Target, the ribosomal processing cysteine protease Prp from Thermotogales (possibly one domain of it): MITCKFFKENGFFEKFLITGHSMYAQKGKDIVCAAVSVVAQHTARYLLKNGASVKIKDGYLDVKNISHDNISQIFVNELIDTLKDLEEQYPKYLKLEVSNDEN

Starting binder, a 117-residue nanobody (VHH): EVQLVESGGGLVQPGGSLRLSCVGSGRTLFGFRSGWYRQAPGQEPEFLARIYFIGFTEYADSVKGRFTISRDLAKSTVYLQMDYLKPEDTAVYYCNAGLLFSSSGAWGQGTQVTVSS

The site combined a helical stretch of the target from Cys33 to Leu48, strand residues such as Ile2, Ile18 and Ile56, and loops around Ser22 and Asp58. Both chains are numbered sequentially, so nanobody positions follow no antibody scheme. All structures were computed, and each substitution's effect was estimated from the predicted interface rather than measured. Each variant was built on and compared with the best design so far, called the template.

## Step 1: F101Y

Binder Phe101, in CDR3, nestled among target Ile2, Ile18, Thr19, Val36, Ser37, Gly59 and Tyr60, while its backbone hydrogen-bonded to Ser22 and Ser37. The predicted effect of F101Y on binding was a loss. The variant could not be placed reliably on the target. Tyrosine adds only a hydroxyl, so this largely nonpolar pocket probably lacked room or a partner for one.

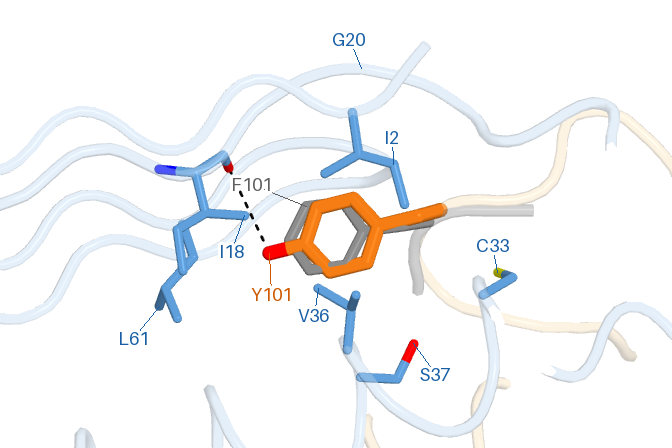
F101Y near target Ile2, Ile18, Val36 and Ser37, with the old side chain gray, the new one orange and target residues blue. Throughout, dashed lines are the polar contacts of just the one model drawn; the discussion ignores those that don't recur across predictions.

## Step 2: Y52L

In CDR2, binder Tyr52 lay against target Ile56 and Lys57 and hydrogen-bonded to the backbone of Asp58. For Y52L, modelled binding was much lower. No dependable pose emerged. Leucine has neither the flat ring nor the hydroxyl, and losing either could have loosened the hold on this strand.

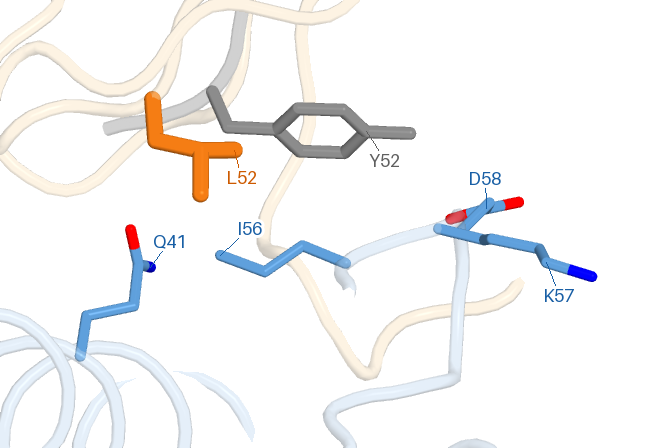
Y52L beside target Ile56, Lys57 and Asp58.

## Step 3: L100T

Binder Leu100, in CDR3, touched target Gln41 and Ile56, with backbone hydrogen bonds to Ser37 and Gly59. In the prediction, L100T appeared to compromise binding severely. Its binding mode was uncertain. Threonine is shorter, more polar and branched near the backbone, so it probably filled the space between helix and strand poorly.

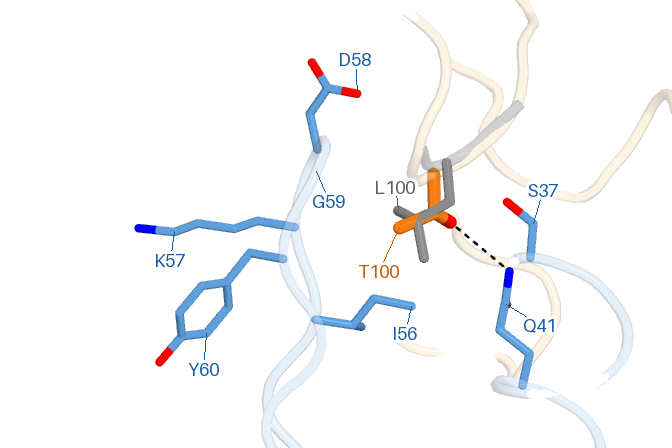
L100T with target Ser37, Gln41, Ile56 and Gly59.

## Step 4: F53L

Binder Phe53, in CDR2, rested on target Gln41. With F53L, predicted affinity was diminished relative to the template. Leu53 kept that contact, reached Val38 and made a backbone hydrogen bond to Gln41, while binder Leu99 came away from target Ser37. That slip may have mattered, but the contacts gave no clear explanation.

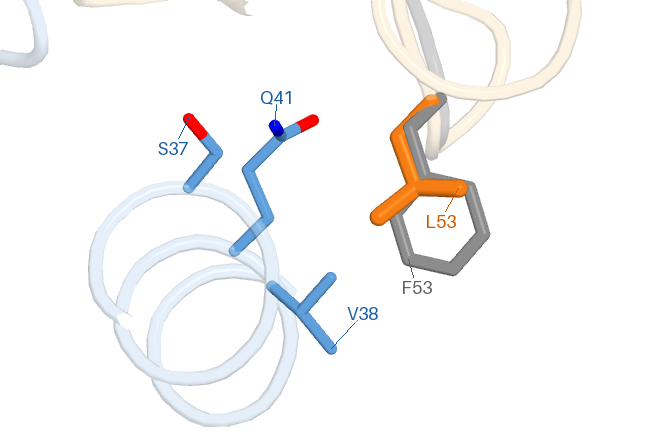
F53L next to target Ser37, Val38 and Gln41.

## Step 5: F56H and L100D

Binder Phe56, in CDR2, covered target Leu48, Val54 and Ile56, and binder Leu100 sat against target Gln41 and Ile56. In silico, the affinity of the F56H and L100D variant declined steeply. No reliable complex was obtained. Both substitutions put polar groups where hydrophobic side chains had met target Ile56, and burying a charged aspartate is usually costly, but their effects could not be separated.

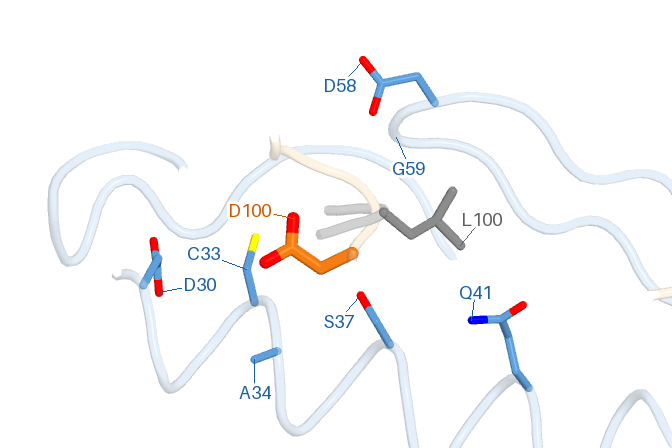
L100D with target Ser37, Gln41, Asp58 and Gly59.

## Step 6: F101N

F101N replaced the binder ring that occupied the pocket lined by target Ile2, Ile18 and Val36. The computed result was a large loss of binding. The variant's position on the target was unresolved. A small polar amide would leave much of the pocket empty. Together with the milder setback from tyrosine, this suggested a need for both bulk and nonpolar character.

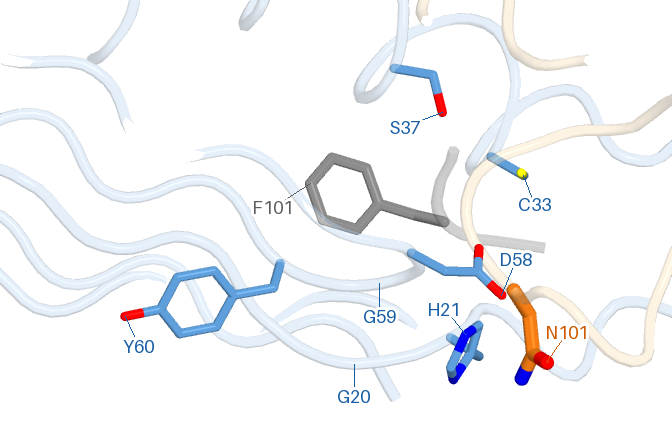
F101N laid onto the template's pose, near target Gly20, His21, Cys33 and Ser37.

## Step 7: G55S

Binder Gly55, in CDR2, had no consistent contact with the target. For G55S, predicted binding was higher, and the variant became the template. Ser55 made no lasting contact either, so direct interactions did not explain the gain. Serine is less flexible than glycine and may have steadied the loop between binder Ile54 and Phe56.

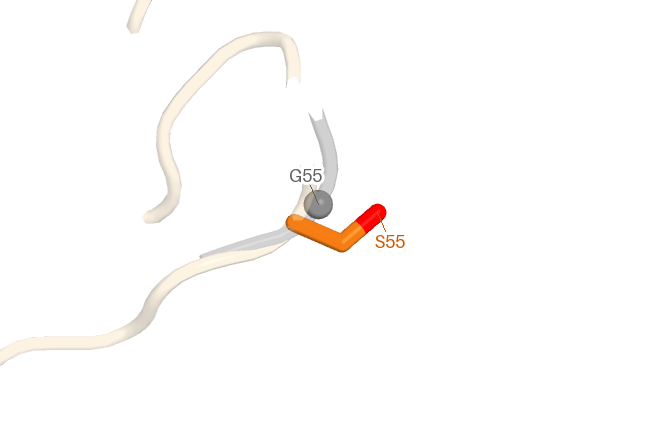
G55S, with no target residue close enough to be drawn.

## Step 8: R33L and L99Y

Binder Arg33, in CDR1, touched target Asp58 and formed a salt bridge with it. Binder Leu99, in CDR3, lay on target Cys33, Ala34 and Ser37. Together, R33L and L99Y appeared to boost modelled binding, and both were carried forward.

Leu33 still touched Asp58, without the salt bridge, and Tyr99 kept the helix contacts while extending to target Gly28. Binder Phe32 also met Gly28, binder Glu1 met target Lys29, and the backbone of binder Phe53 hydrogen-bonded to target Gln41. Broader coverage of the Gly28 loop may have helped, though neither substitution could be credited alone.

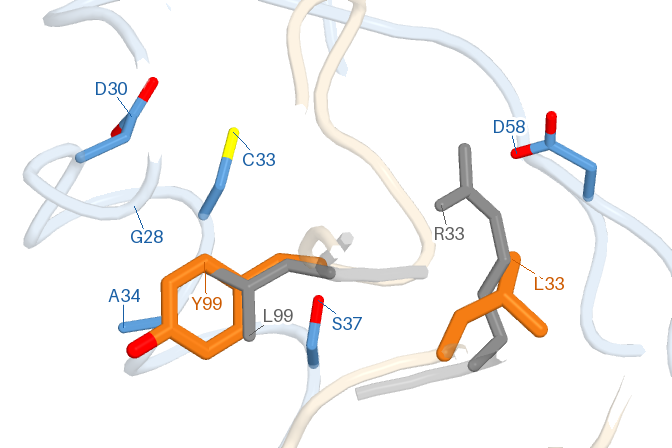
L99Y and R33L with target Gly28, Cys33, Ala34, Ser37 and Asp58.

## Step 9: Y99R

The newly installed binder Tyr99 spanned target Gly28, Cys33, Ala34 and Ser37. With Y99R, expected affinity fell far below the template's. No trustworthy pose was found. A flexible, positively charged chain was probably a poor replacement for a flat ring on these small, uncharged residues.

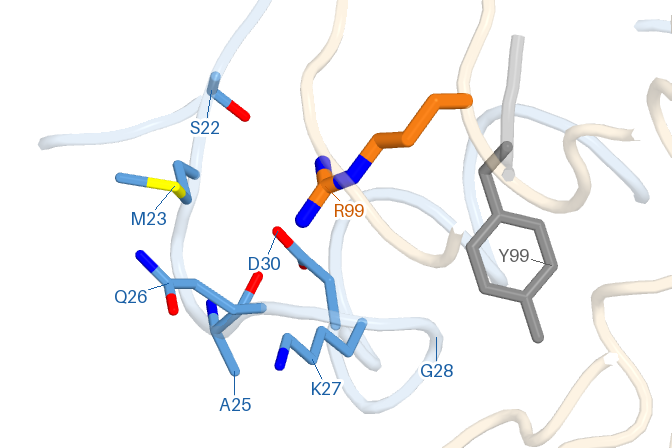
Y99R laid onto the template's pose, near target Gln26, Lys27, Gly28 and Asp30.

## Step 10: S34V

Binder Ser34, in CDR1, did not regularly touch the target. In silico, the S34V variant's affinity improved, and it became the template. Val34 also stayed out of the interface, leaving the gain unexplained by contacts. Valine favors strand conformations and might have firmed up the nanobody beneath its binding loops.

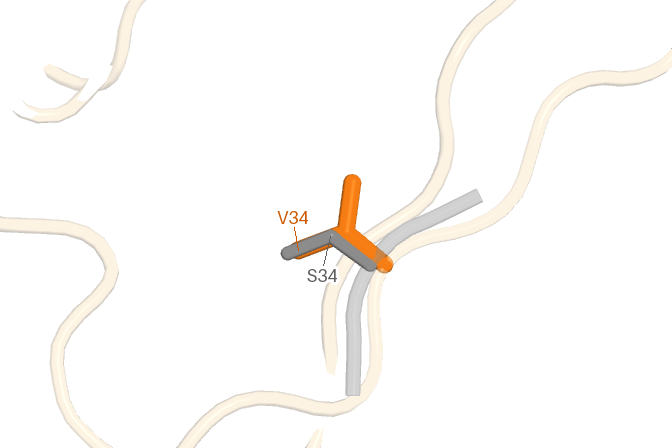
S34V, with no target residue near enough to show.

## Step 11: S102W

Binder Ser102, in CDR3, sat against target Cys33. The prediction for S102W was a loss of binding. Trp102 only grazed target His21, Ser22, Asp30 and Cys33. The large ring apparently found no place to settle in a spot that had suited a small side chain.

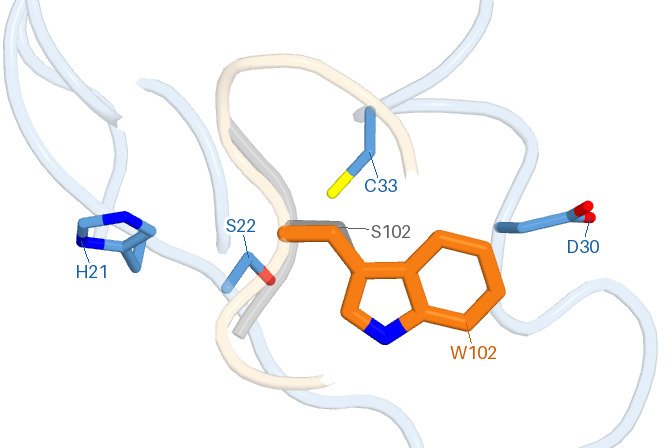
S102W among target His21, Ser22, Asp30 and Cys33.

## Step 12: Y52A and I54P

Binder Tyr52 still held target Ile56, Lys57 and the Asp58 backbone. Binder Ile54, also in CDR2, touched target Gln41, Arg45 and Ile56, with a backbone hydrogen bond to Gln41. For Y52A with I54P, computed binding was far lower.

Ala52 retained only Ile56, and Pro54 only Arg45. Binder Phe53 left target Val38, Leu100 left Asp58, and Ser103 lost its backbone-to-backbone bond with Ser22. New contacts from binder Leu33 and Arg50 to target Lys57, and a backbone hydrogen bond from binder Ser102 to target His21, did not compensate. CDR2 had probably lost much of its grip, but this pair alone could not show which substitution was responsible.

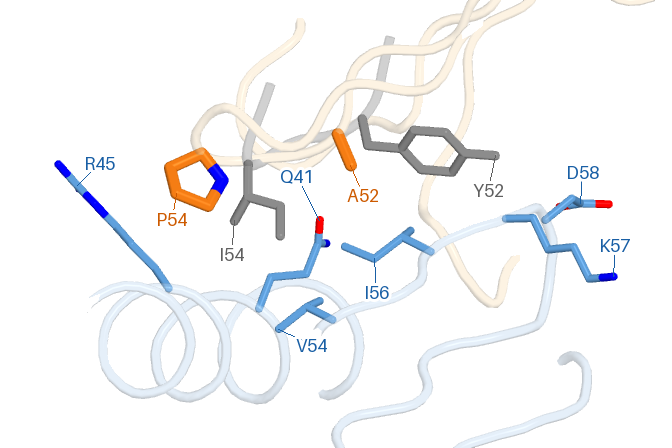
Y52A and I54P with target Gln41, Arg45, Ile56, Lys57 and Asp58.

## Step 13: Y99I

Y99I removed the binder ring lying across target Gly28, Cys33, Ala34 and Ser37. In the model, it appeared to weaken binding sharply. Ile99 reached only Cys33 and Ala34. Binder Leu33 also lost target Asp58, Phe53 lost Val38, and the Leu100 backbone lost its bond to Ser37. Hydrophobicity alone seemed insufficient, and isoleucine's branching near the backbone may have disturbed CDR3.

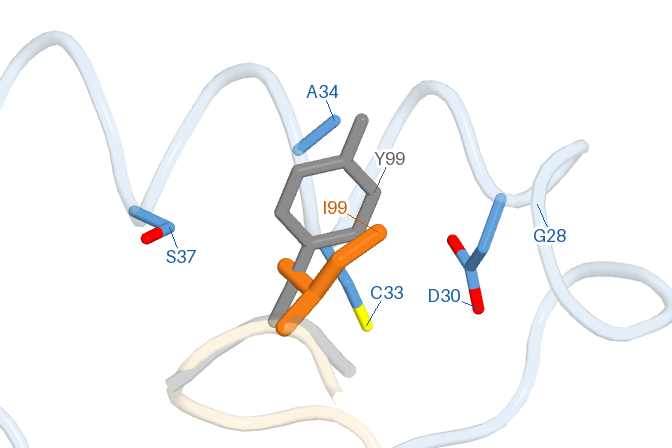
Y99I with target Gly28, Cys33, Ala34 and Ser37.

## Step 14: Y99D

Y99D put a short acid in place of binder Tyr99, again over target Gly28 and the helix at Cys33, Ala34 and Ser37. Predicted affinity was diminished versus the template. Asp99 touched only Cys33 and Ala34, while binder Leu100 lost target Asp58 and the Phe101 backbone lost its bond to Ser37. Like isoleucine, aspartate probably lacked the ring's breadth. Why it cost less than isoleucine was unclear from the contacts.

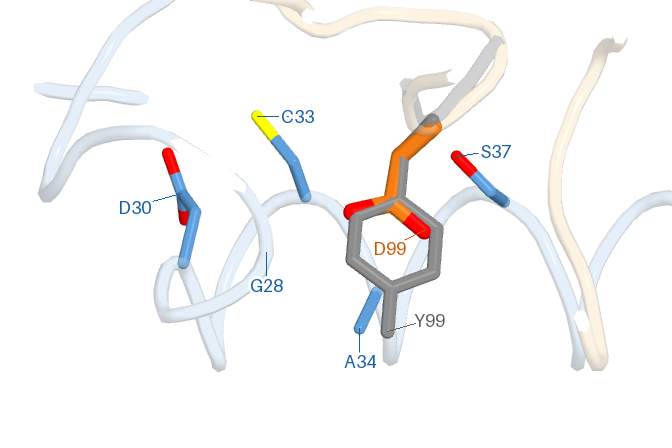
Y99D with target Gly28, Asp30, Cys33, Ala34 and Ser37.

## Step 15: G105V

Binder Gly105, in CDR3, only brushed target Lys27. In silico, the G105V variant's affinity declined. Val105 made a glancing contact with target Asp30, and binder Ser103 lost its backbone-to-backbone bond with target Ser22. The loop may have needed glycine's flexibility or small size to keep Ser103 in position.

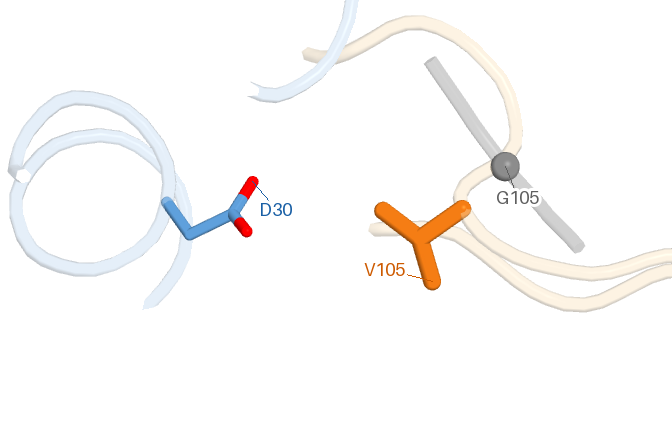
G105V near target Asp30.

## Step 16: I54P

I54P on its own altered the binder residue that touched target Gln41, Arg45 and Ile56 and hydrogen-bonded to Gln41 through its backbone. The predicted effect was a large loss of binding. Pro54 kept only Arg45, binder Leu33 left target Asp58, and binder Ser103 lost a hydrogen bond to the target Ser22 backbone. Proline lacks a backbone NH and restricts loop shape, which could explain the broken bond to Gln41. It was enough for a large loss by itself, so the cost of Y52A in step 12 remained unknown.

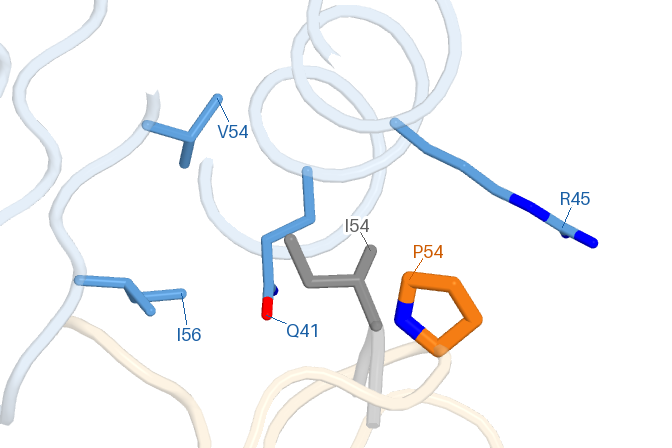
I54P with target Gln41, Arg45, Val54 and Ile56.

The best design overall came from step 10 and carried R33L, S34V, G55S and L99Y. It had a confidently modelled interface and was predicted to bind far better than the starting nanobody.

Final binder: EVQLVESGGGLVQPGGSLRLSCVGSGRTLFGFLVGWYRQAPGQEPEFLARIYFISFTEYADSVKGRFTISRDLAKSTVYLQMDYLKPEDTAVYYCNAGYLFSSSGAWGQGTQVTVSS

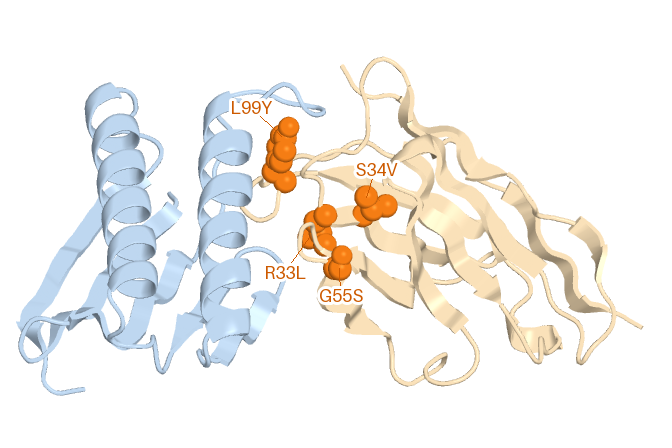
The whole final complex, with the target pale blue, the binder pale orange and side chains that differ from the start as orange spheres.

The predictions favored a CDR3 core of phenylalanine at binder position 101 in the target's Ile2, Ile18 and Val36 pocket, leucine at 100 against target Gln41 and Ile56, and tyrosine at 99 stretching from target Gly28 to Ser37. Backbone hydrogen bonds to target Ser22, Ser37 and Gly59 accompanied this packing, and small residues were preferred at binder positions 102 and 105.

In CDR2, they favored tyrosine at 52 along target Ile56 to Asp58, with phenylalanine at 53 and isoleucine at 54 on the helix around target Gln41. Binder Phe56 covered a hydrophobic patch, though it was never varied alone. Binder Val34 and Ser55 appeared to help indirectly, and the salt bridge to target Asp58 was dispensable, at least alongside L99Y. The predictions argued against polar groups at binder positions 100 and 101, charged or β-branched residues at 99, leucine at 52 or 53, proline at 54 and added bulk at 102 or 105.